# Side-chain swaps in an antibody Fv against a Fionnbharthvirus pyrophosphatase

The target was a pyrophosphatase from Fionnbharthvirus: MTEETTYRAARLDAETIDDLAALPSSSIAYDDPQADNNTRAAFAAEALVAYVRRVGDPGELETAVTDLLGDLRHLCDALGLDFEDAAEMSFCHYDAEIRGEL

The starting antibody Fv was: VH: EVQLVESGGGLVQPGGSLRLSCAASGFIFRPYTMNWVRQAPGKGLEWVGEIKRKRKGGTTHYAESVKGRFTISRDDSKNSLYLQMNSLKTEDTAVYYCARLKPARKGARGEVYYLHPWGQGTTVTVSS VL: DIVMTQTPLSLSVTPGQPASISCKSSQSLVDSDGNTPLNWVLQKPGQSPQRLIYEVSNRFSGVPDRFSGSGSGTDFTLKISRVEAEDVGVYYCMQGLDLITFGQGTKLEIK

Predicted structure:
Amino acid sequence: MTEETTYRAARLDAETIDDLAALPSSSIAYDDPQADNNTRAAFAAEALVAYVRRVGDPGELETAVTDLLGDLRHLCDALGLDFEDAAEMSFCHYDAEIRGEL
Amino acid sequence: EVQLVESGGGLVQPGGSLRLSCAASGFIFRPYTMNWVRQAPGKGLEWVGEIKRKRKGGTTHYAESVKGRFTISRDDSKNSLYLQMNSLKTEDTAVYYCARLKPARKGARGEVYYLHPWGQGTTVTVSS
Amino acid sequence: DIVMTQTPLSLSVTPGQPASISCKSSQSLVDSDGNTPLNWVLQKPGQSPQRLIYEVSNRFSGVPDRFSGSGSGTDFTLKISRVEAEDVGVYYCMQGLDLITFGQGTKLEIK
Repeated sequence: MTEETTYRAARLDAETIDDLAALPSSSIAYDDPQADNNTRAAFAAEALVAYVRRVGDPGELETAVTDLLGDLRHLCDALGLDFEDAAEMSFCHYDAEIRGEL
Repeated sequence: EVQLVESGGGLVQPGGSLRLSCAASGFIFRPYTMNWVRQAPGKGLEWVGEIKRKRKGGTTHYAESVKGRFTISRDDSKNSLYLQMNSLKTEDTAVYYCARLKPARKGARGEVYYLHPWGQGTTVTVSS
Repeated sequence: DIVMTQTPLSLSVTPGQPASISCKSSQSLVDSDGNTPLNWVLQKPGQSPQRLIYEVSNRFSGVPDRFSGSGSGTDFTLKISRVEAEDVGVYYCMQGLDLITFGQGTKLEIK
């Protein structure tokens, strides 16, 4: 069996929203899948920080992620978008990206 | 590894019918638009048609040269794409490829689209 | 239907020399988001087509940097700065703006 390489984002030693807010800034270069996926995670961290600072910090990063996902369902309703369709395609992008594919 | 494998090609007489299959592996099949592309002997690539994901109604579109004679379908539970070819003509003789339309996130301008993977092709010969 | 016209249809090149392939569309390929879904595809002898260039000018991973794409609107070009033996095959431009259509193909041979 051929070993399949994946480029999952590096584990962050982060416990708080302030820890996420301190992550360094970077850009997608398309020549290093590992670095690009780290950068993609940092993009999401920026969004989570902005959200939590608007609505209140629940004290746990997992809860903050869950709350943002819940509000995205409401936003999709308001925009006439199908959240489940978006979530399915988001997984397809993620799956390709962790394999180092475009 | 992402892979598509076509099957079902063969020799058939004009006016006959044939059903092609395309088996997908190595990726989640359900969310992708799938395509058939053909290549007549010594000729270039010709797009045949597409089928969108079921959550978008499973809408199909066809090249004018095959409209009304060919039907594309999919079975997401079997990770499979199909091409039903009816009323075949000699000009339908070709190698038939399936190909996935892959969206990718490209920075500031949203999604871009390309065909990958392509299958190895299956040969259809329509001859008396 | 958007018509894609390639020139030349056949090209014979001495190894190490450059090659240039033109692709013209019957209408602008710029979409409402400002993207230009113009791809280049290579079919090597006896093989299935394979991806080469997306969005006019961007190489896929594993494509040598001697390949470059350029152009805008309706006029596009694929260039190979120094042709090698492994570059033989048929090159197609492909539009993805309204369904999919291919150019006629350009056969590249080594002289």

All structures and effects described here were computed, and none was confirmed by experiment.

## The heavy-chain loops and the light-chain framework

The first variant combined H:Arg55Glu in CDR-H2 with H:Arg105Lys in CDR-H3, and predicted binding was weaker. (H: and L: mark the binder's heavy and light chains, target residues have no prefix, and numbering is sequential along each chain.) One swap reversed a charge, while the other kept the charge but traded a guanidinium group for an amine. Neither this variant nor the starting design could be placed reliably on the target, so contacts could not explain the result. The starting design remained the parent, meaning the best design so far and the basis for the next variant.

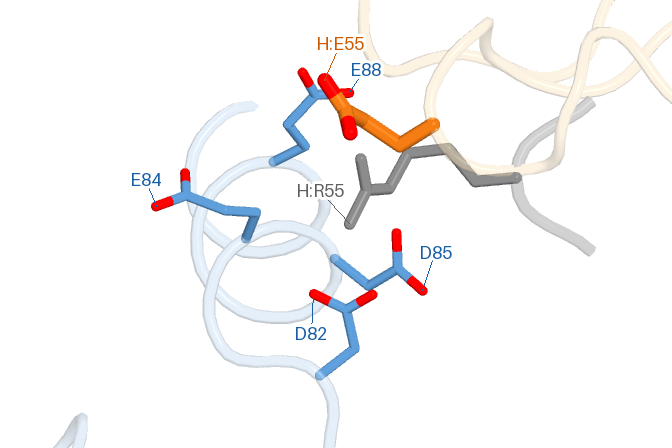
H:Arg55Glu, with the old side chain in gray, the new one in orange, and target residues Asp82, Glu84, Asp85 and Glu88 in blue. The close-ups each come from a single predicted structure, whose polar contacts are dashed; only those that persist from model to model count as bonds in the text.

Pairing H:Ala104Ile with H:Arg105His was predicted to be harmful. These neighboring CDR-H3 swaps put a bulky, branched side chain in place of a methyl group and a mostly neutral ring in place of a long cation. The binding geometry was still uncertain, and neither swap could be blamed individually.

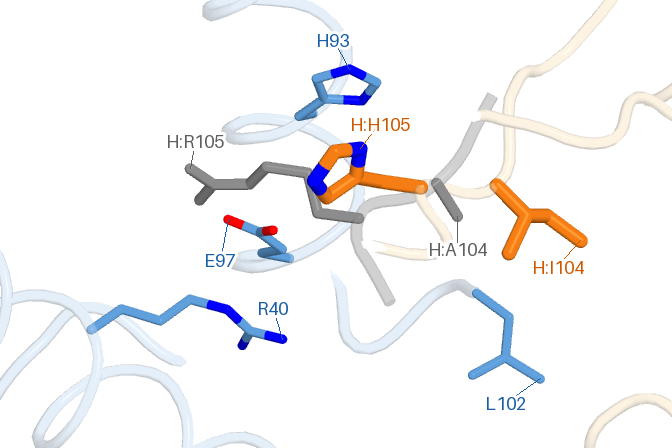
H:Ala104Ile and H:Arg105His, shown with target residues Arg40, His93, Glu97 and Leu102.

With H:Arg105Lys alone, predicted binding was weaker than the parent's. Since lysine kept the positive charge, arginine's longer reach or its broader hydrogen-bonding group may have mattered here, although there was no dependable complex in which to check that idea.

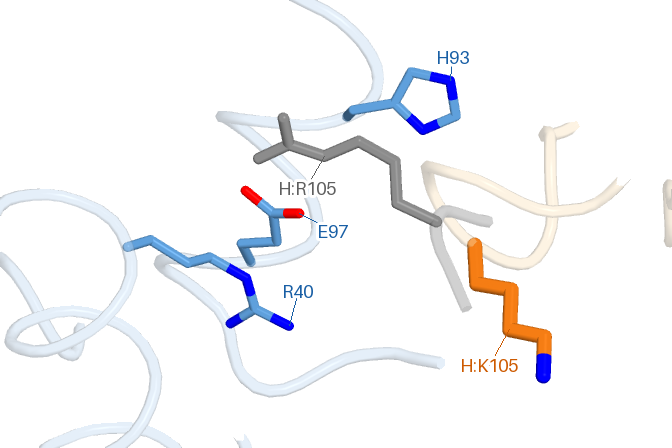
H:Arg105Lys, shown with target residues Arg40, His93 and Glu97.

The next variant carried H:Arg30Tyr in CDR-H1 and L:Tyr54Glu in the light-chain framework, a combination predicted to be damaging. Removing a cation and adding an anion made the Fv more negative, which could be unfavorable against so acidic a target. That reading rested on sequence alone, because the placement of the Fv remained unresolved.

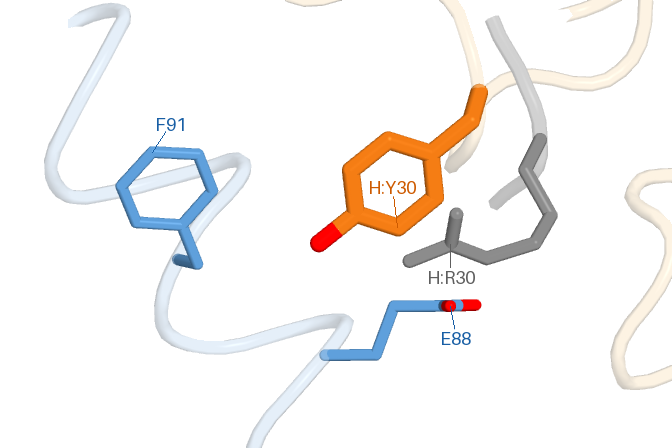
H:Arg30Tyr, shown with target residues Glu88 and Phe91.

H:Tyr32Phe in CDR-H1 together with H:Pro103Thr in CDR-H3 was predicted to be tolerated, with no real change. The first swap removed a hydroxyl group, and the second freed the backbone from a proline ring. No trustworthy contacts emerged, and the pair was not kept.

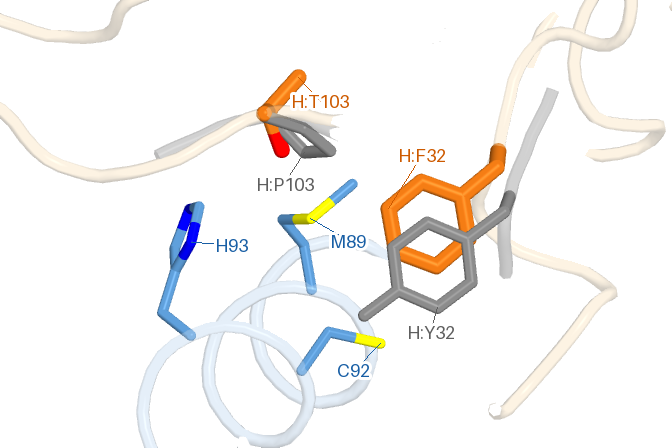
H:Tyr32Phe and H:Pro103Thr, shown with target residues Met89, Cys92 and His93.

H:Pro31Thr in CDR-H1 left predicted binding about the same. A small polar residue in place of this proline did not settle the Fv into a defined position, and the starting design stayed on as the parent.

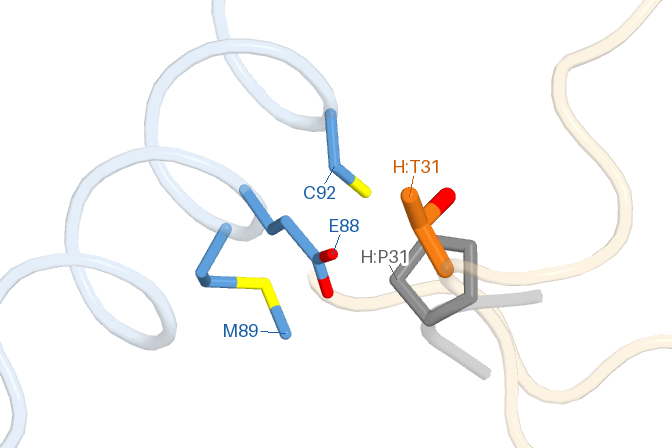
H:Pro31Thr, shown with target residues Glu88, Met89 and Cys92.

## CDR-H1, CDR-H3 and CDR-L2

H:Arg30Leu in CDR-H1 and H:Lys102Arg in CDR-H3 came together, and predicted binding was stronger. This variant became the parent, and its modelled complex was defined well enough to read. H:Arg102 formed salt bridges with Asp95 and Glu101, donated a hydrogen bond to the backbone of Cys92, and rested against Ala96, although it also lay near the positively charged Arg99. H:Leu30 only grazed Glu88.

Arginine's flat guanidinium group can engage several acceptors at once, which plausibly suited a spot between the target's last helix and its C-terminal tail. The contacts made H:Arg102 the likelier contributor, but neither swap was tested alone, so the gain belonged to the pair.

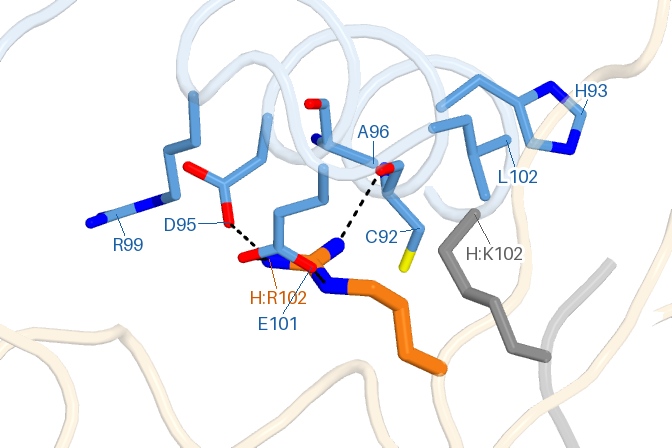
H:Lys102Arg, shown with target residues including Cys92, Asp95, Ala96, Arg99 and Glu101.

H:Ile28Glu in CDR-H1 was predicted to be helpful and was carried forward. The isoleucine had made no consistent contact with the target, whereas the glutamate lay against Phe91. It formed no salt bridge, but a glutamate's methylene groups can still cover part of an aromatic ring. Elsewhere, a hydrogen bond appeared between the backbones of L:Ser61 and Glu101, so some of the benefit may have come from a shift in how the whole Fv sat.

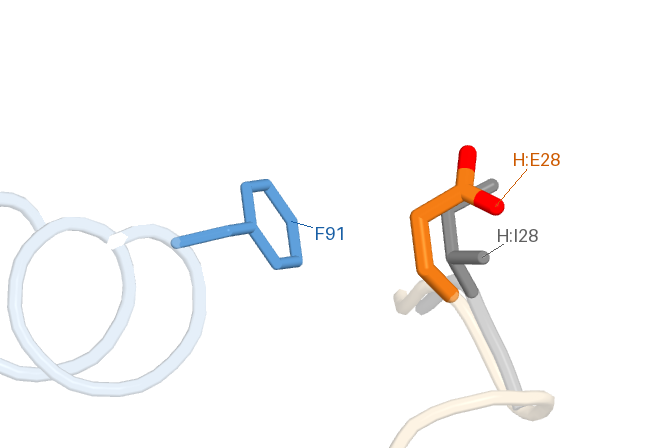
H:Ile28Glu, shown with target residue Phe91.

In CDR-L2, L:Ser61Arg made predicted binding stronger and joined the parent. The serine had been hydrogen-bonded to the backbone of Gly100 and, through its own main chain, to the backbone of Glu101. Arginine preserved those bonds and added packing against Pro33 and Gly100. No salt bridge appeared, so the advantage probably came from a longer side chain covering more of the target while the hold on the tail stayed intact.

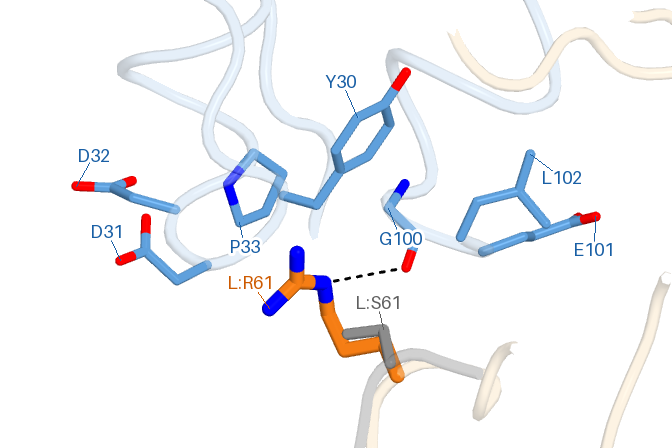
L:Ser61Arg, shown with target residues Tyr30 through Pro33 and Gly100 through Leu102.

Replacing two prolines, through H:Pro31Leu in CDR-H1 and H:Pro103Val in CDR-H3, was predicted to be advantageous, and both swaps were kept. H:Pro31 had touched Glu88 and Cys92, and leucine retained those contacts while also reaching Phe91, a natural partner for a hydrophobic side chain. H:Pro103 had sat against Met89 and Cys92, whereas valine only brushed Cys92 and His93.

The surrounding interface changed too. H:Arg55 gained a salt bridge with Glu88, the H:Gly107 backbone hydrogen-bonded to Arg40, and H:Ala108 settled against Phe43. In exchange, the backbone hydrogen bond from H:Gly26 to Arg99 disappeared, as did the packing of H:Arg105 against Glu97 and of H:Lys106 against Tyr30. Better hydrophobic coverage and a rearranged CDR-H3 were both plausible causes. The earlier variants with threonine at these positions had brought no gain, but their different parent limited the comparison.

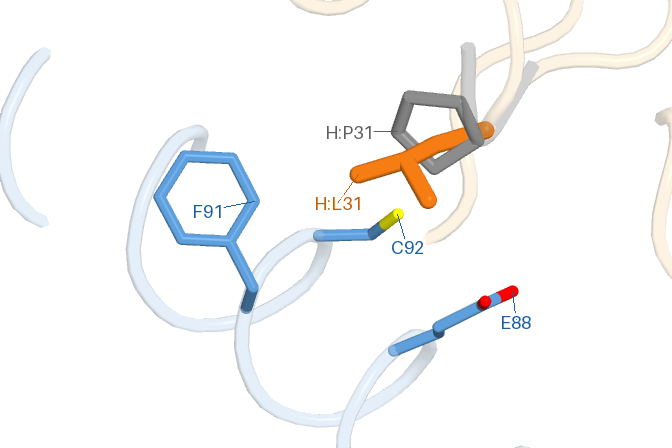
H:Pro31Leu, shown with target residues Glu88, Phe91 and Cys92.

## The heavy chain opposite Glu97 and Glu88

H:Arg105His, this time on its own, was predicted to be harmful and was dropped. In the parent, this CDR-H3 arginine lay against His93 and formed a salt bridge with Glu97, despite the like charge of Arg40 nearby. Histidine kept the His93 contact but lost the salt bridge, which apparently outweighed any relief from repulsion.

The loop's other contacts also shifted. The H:Gly107 backbone switched from Arg40 to Tyr30, H:Ala108 left Phe43, H:Lys106 met Tyr30, and H:Glu111 hydrogen-bonded to His93. Taken with the earlier lysine result, this suggested that the position needed arginine's shape as well as its charge.

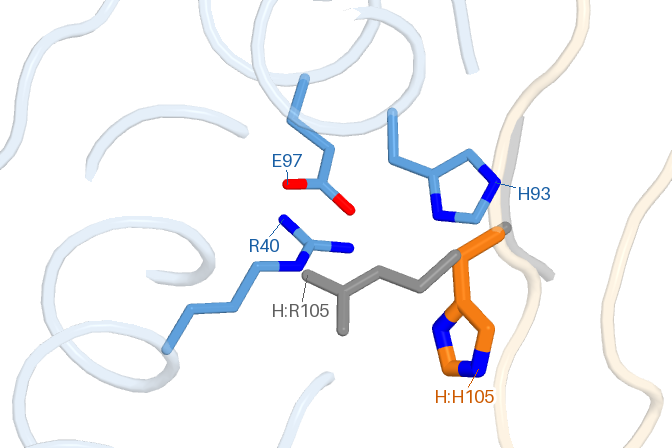
H:Arg105His, shown with target residues Arg40, His93 and Glu97.

Predicted binding with H:Arg55Asn in CDR-H2 was weaker, so the parent stood. The arginine had stretched across an acidic patch, forming salt bridges with Asp82 and Glu88 and lying along Glu84, Asp85 and Glu88. Asparagine hydrogen-bonded to Asp85 and still touched Glu88, but a short, neutral amide could not pair with those charges. CDR-H3 again gave up its contacts with Arg40 and Phe43 and gained hydrogen bonds to Tyr30 and His93. A preference for a long cation here would also fit the first variant, though its glutamate came with a second swap.

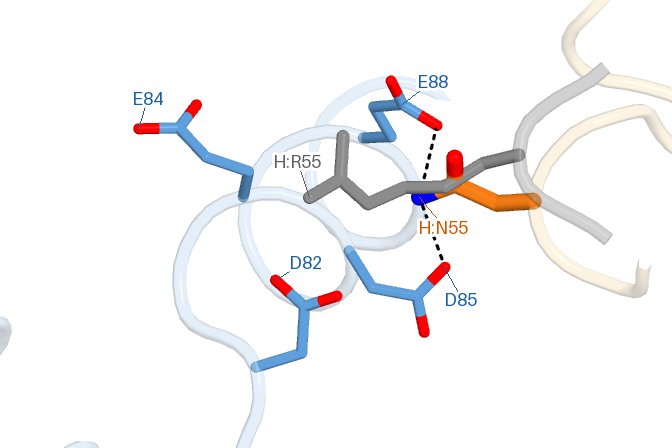
H:Arg55Asn, shown with target residues Asp82, Glu84, Asp85 and Glu88.

## Around the target's last helix and tail

The reversion L:Arg61Ser was predicted to be damaging, and arginine stayed. Serine maintained the hydrogen bonds to the Gly100 and Glu101 backbones and leaned against Glu101, but the packing with Pro33 and Gly100 was gone. Arginine was thus favored over serine in two different parents. CDR-H3 showed the same exchange of contacts as with H:Arg55Asn. Because swaps in separate loops produced it, that exchange may have reflected an easily shifted loop more than the chemistry of either swap.

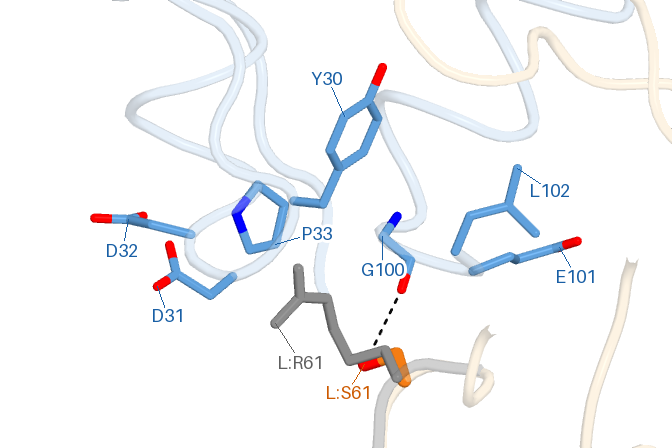
L:Arg61Ser, shown with target residues including Pro33, Gly100 and Glu101.

The framework swap L:Tyr54Phe was predicted to be harmless, but it offered no gain and was not adopted. Both rings rested against Leu102, the target's terminal residue. The hydroxyl therefore seemed dispensable, with the aromatic surface supplying the contact. The earlier glutamate had removed that surface, although its effect was never isolated.

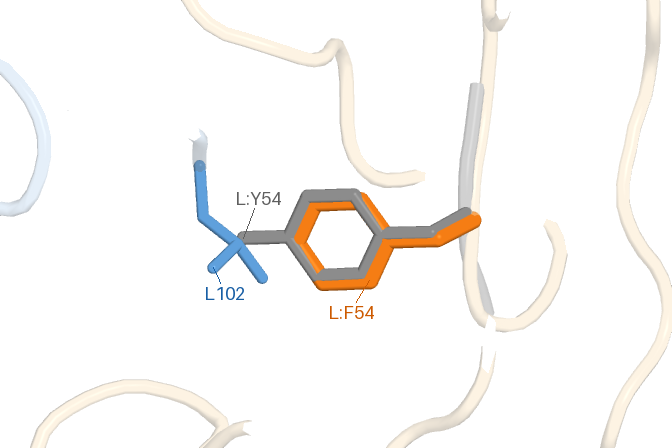
L:Tyr54Phe, shown with target residue Leu102.

When H:Arg102Tyr and H:Ala104Thr were combined in CDR-H3, predicted binding was far weaker, and the variant was discarded. Tyrosine hydrogen-bonded to Asp95 and the Ala96 backbone and made contact with Ala96 and Glu101, but arginine's salt bridges to Asp95 and Glu101 were lost. H:Thr104 touched Leu102, as the alanine had. L:Arg51 picked up a salt bridge with Glu101, while H:Gly107 and H:Ala108 lost their contacts with Arg40 and Phe43.

The likeliest cause was the loss of a cation between the two acidic residues, for which neutral hydrogen bonds would be a poor substitute. A cost from the branched threonine could not be excluded, particularly since the variant with isoleucine at that position had also fared worse.

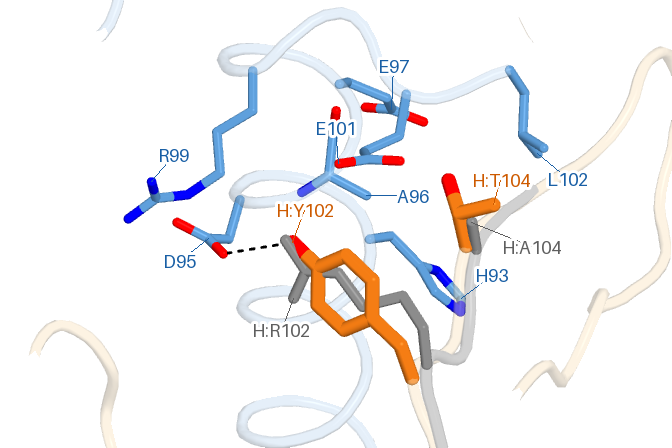
H:Arg102Tyr and H:Ala104Thr, shown with target residues including Asp95, Ala96, Glu101 and Leu102.

H:Glu111Ser in CDR-H3 was predicted to be neutral, and the parent was retained. Glutamate and serine each made only glancing contact with His93, consistent with a peripheral position. Removing a negative charge evidently did not help by itself, even against an acidic target.

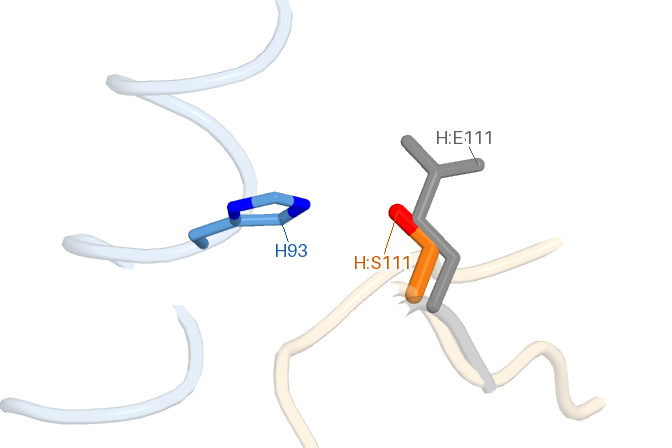
H:Glu111Ser, shown with target residue His93.

## The interface as a whole

The best design carried H:Ile28Glu, H:Arg30Leu, H:Pro31Leu, H:Lys102Arg, H:Pro103Val and L:Ser61Arg. Its predicted binding was far stronger than that of the starting design, and its interface was modelled with confidence.

Its sequence was: VH: EVQLVESGGGLVQPGGSLRLSCAASGFEFLLYTMNWVRQAPGKGLEWVGEIKRKRKGGTTHYAESVKGRFTISRDDSKNSLYLQMNSLKTEDTAVYYCARLRVARKGARGEVYYLHPWGQGTTVTVSS VL: DIVMTQTPLSLSVTPGQPASISCKSSQSLVDSDGNTPLNWVLQKPGQSPQRLIYEVSNRFRGVPDRFSGSGSGTDFTLKISRVEAEDVGVYYCMQGLDLITFGQGTKLEIK

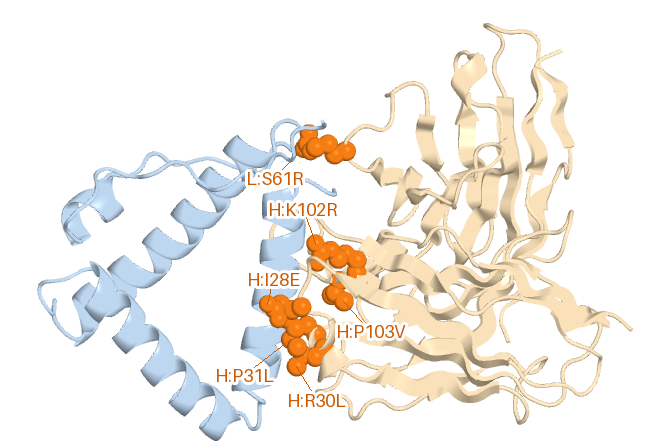
The final complex, with the target in pale blue, the binder in pale orange, and the side chains that differ from the start as orange spheres.

Above all, the predictions favored arginines placed directly against the target's carboxylates. H:Arg55 paired with Asp82 and Glu88, H:Arg102 with Asp95 and Glu101, and H:Arg105 with Glu97. Single swaps supported H:Arg55 and H:Arg105, while the evidence for H:Arg102 came from paired swaps. H:Arg53 also bridged to Asp85 and Glu88, and H:Arg100 to Glu101, though neither was varied.

At the target's tail, the favored arrangement combined backbone hydrogen bonds with nonpolar cover. L:Arg61 held the Gly100 and Glu101 backbones and was long enough to reach Pro33, while L:Arg51 and H:Tyr114 added hydrogen bonds to Glu101. Leu102 was surrounded by H:Ala104, H:Tyr114, L:Phe60 and L:Tyr54, where phenylalanine served about equally well. Along the helix, the best design offered hydrophobic side chains, with H:Leu31 against Phe91 and Cys92 and H:Tyr32 against Cys92. CDR-H3 also reached Arg40 and Phe43 through the small H:Gly107 and H:Ala108.

The predictions argued against shortening or neutralizing the arginines at H:55, H:102, H:105 and L:61, even when the replacement could still form hydrogen bonds, and against assuming that lysine can stand in for arginine. They favored long, positive side chains where acidic partners were within reach, backed by hydrophobic contact around Phe91, Cys92 and Leu102.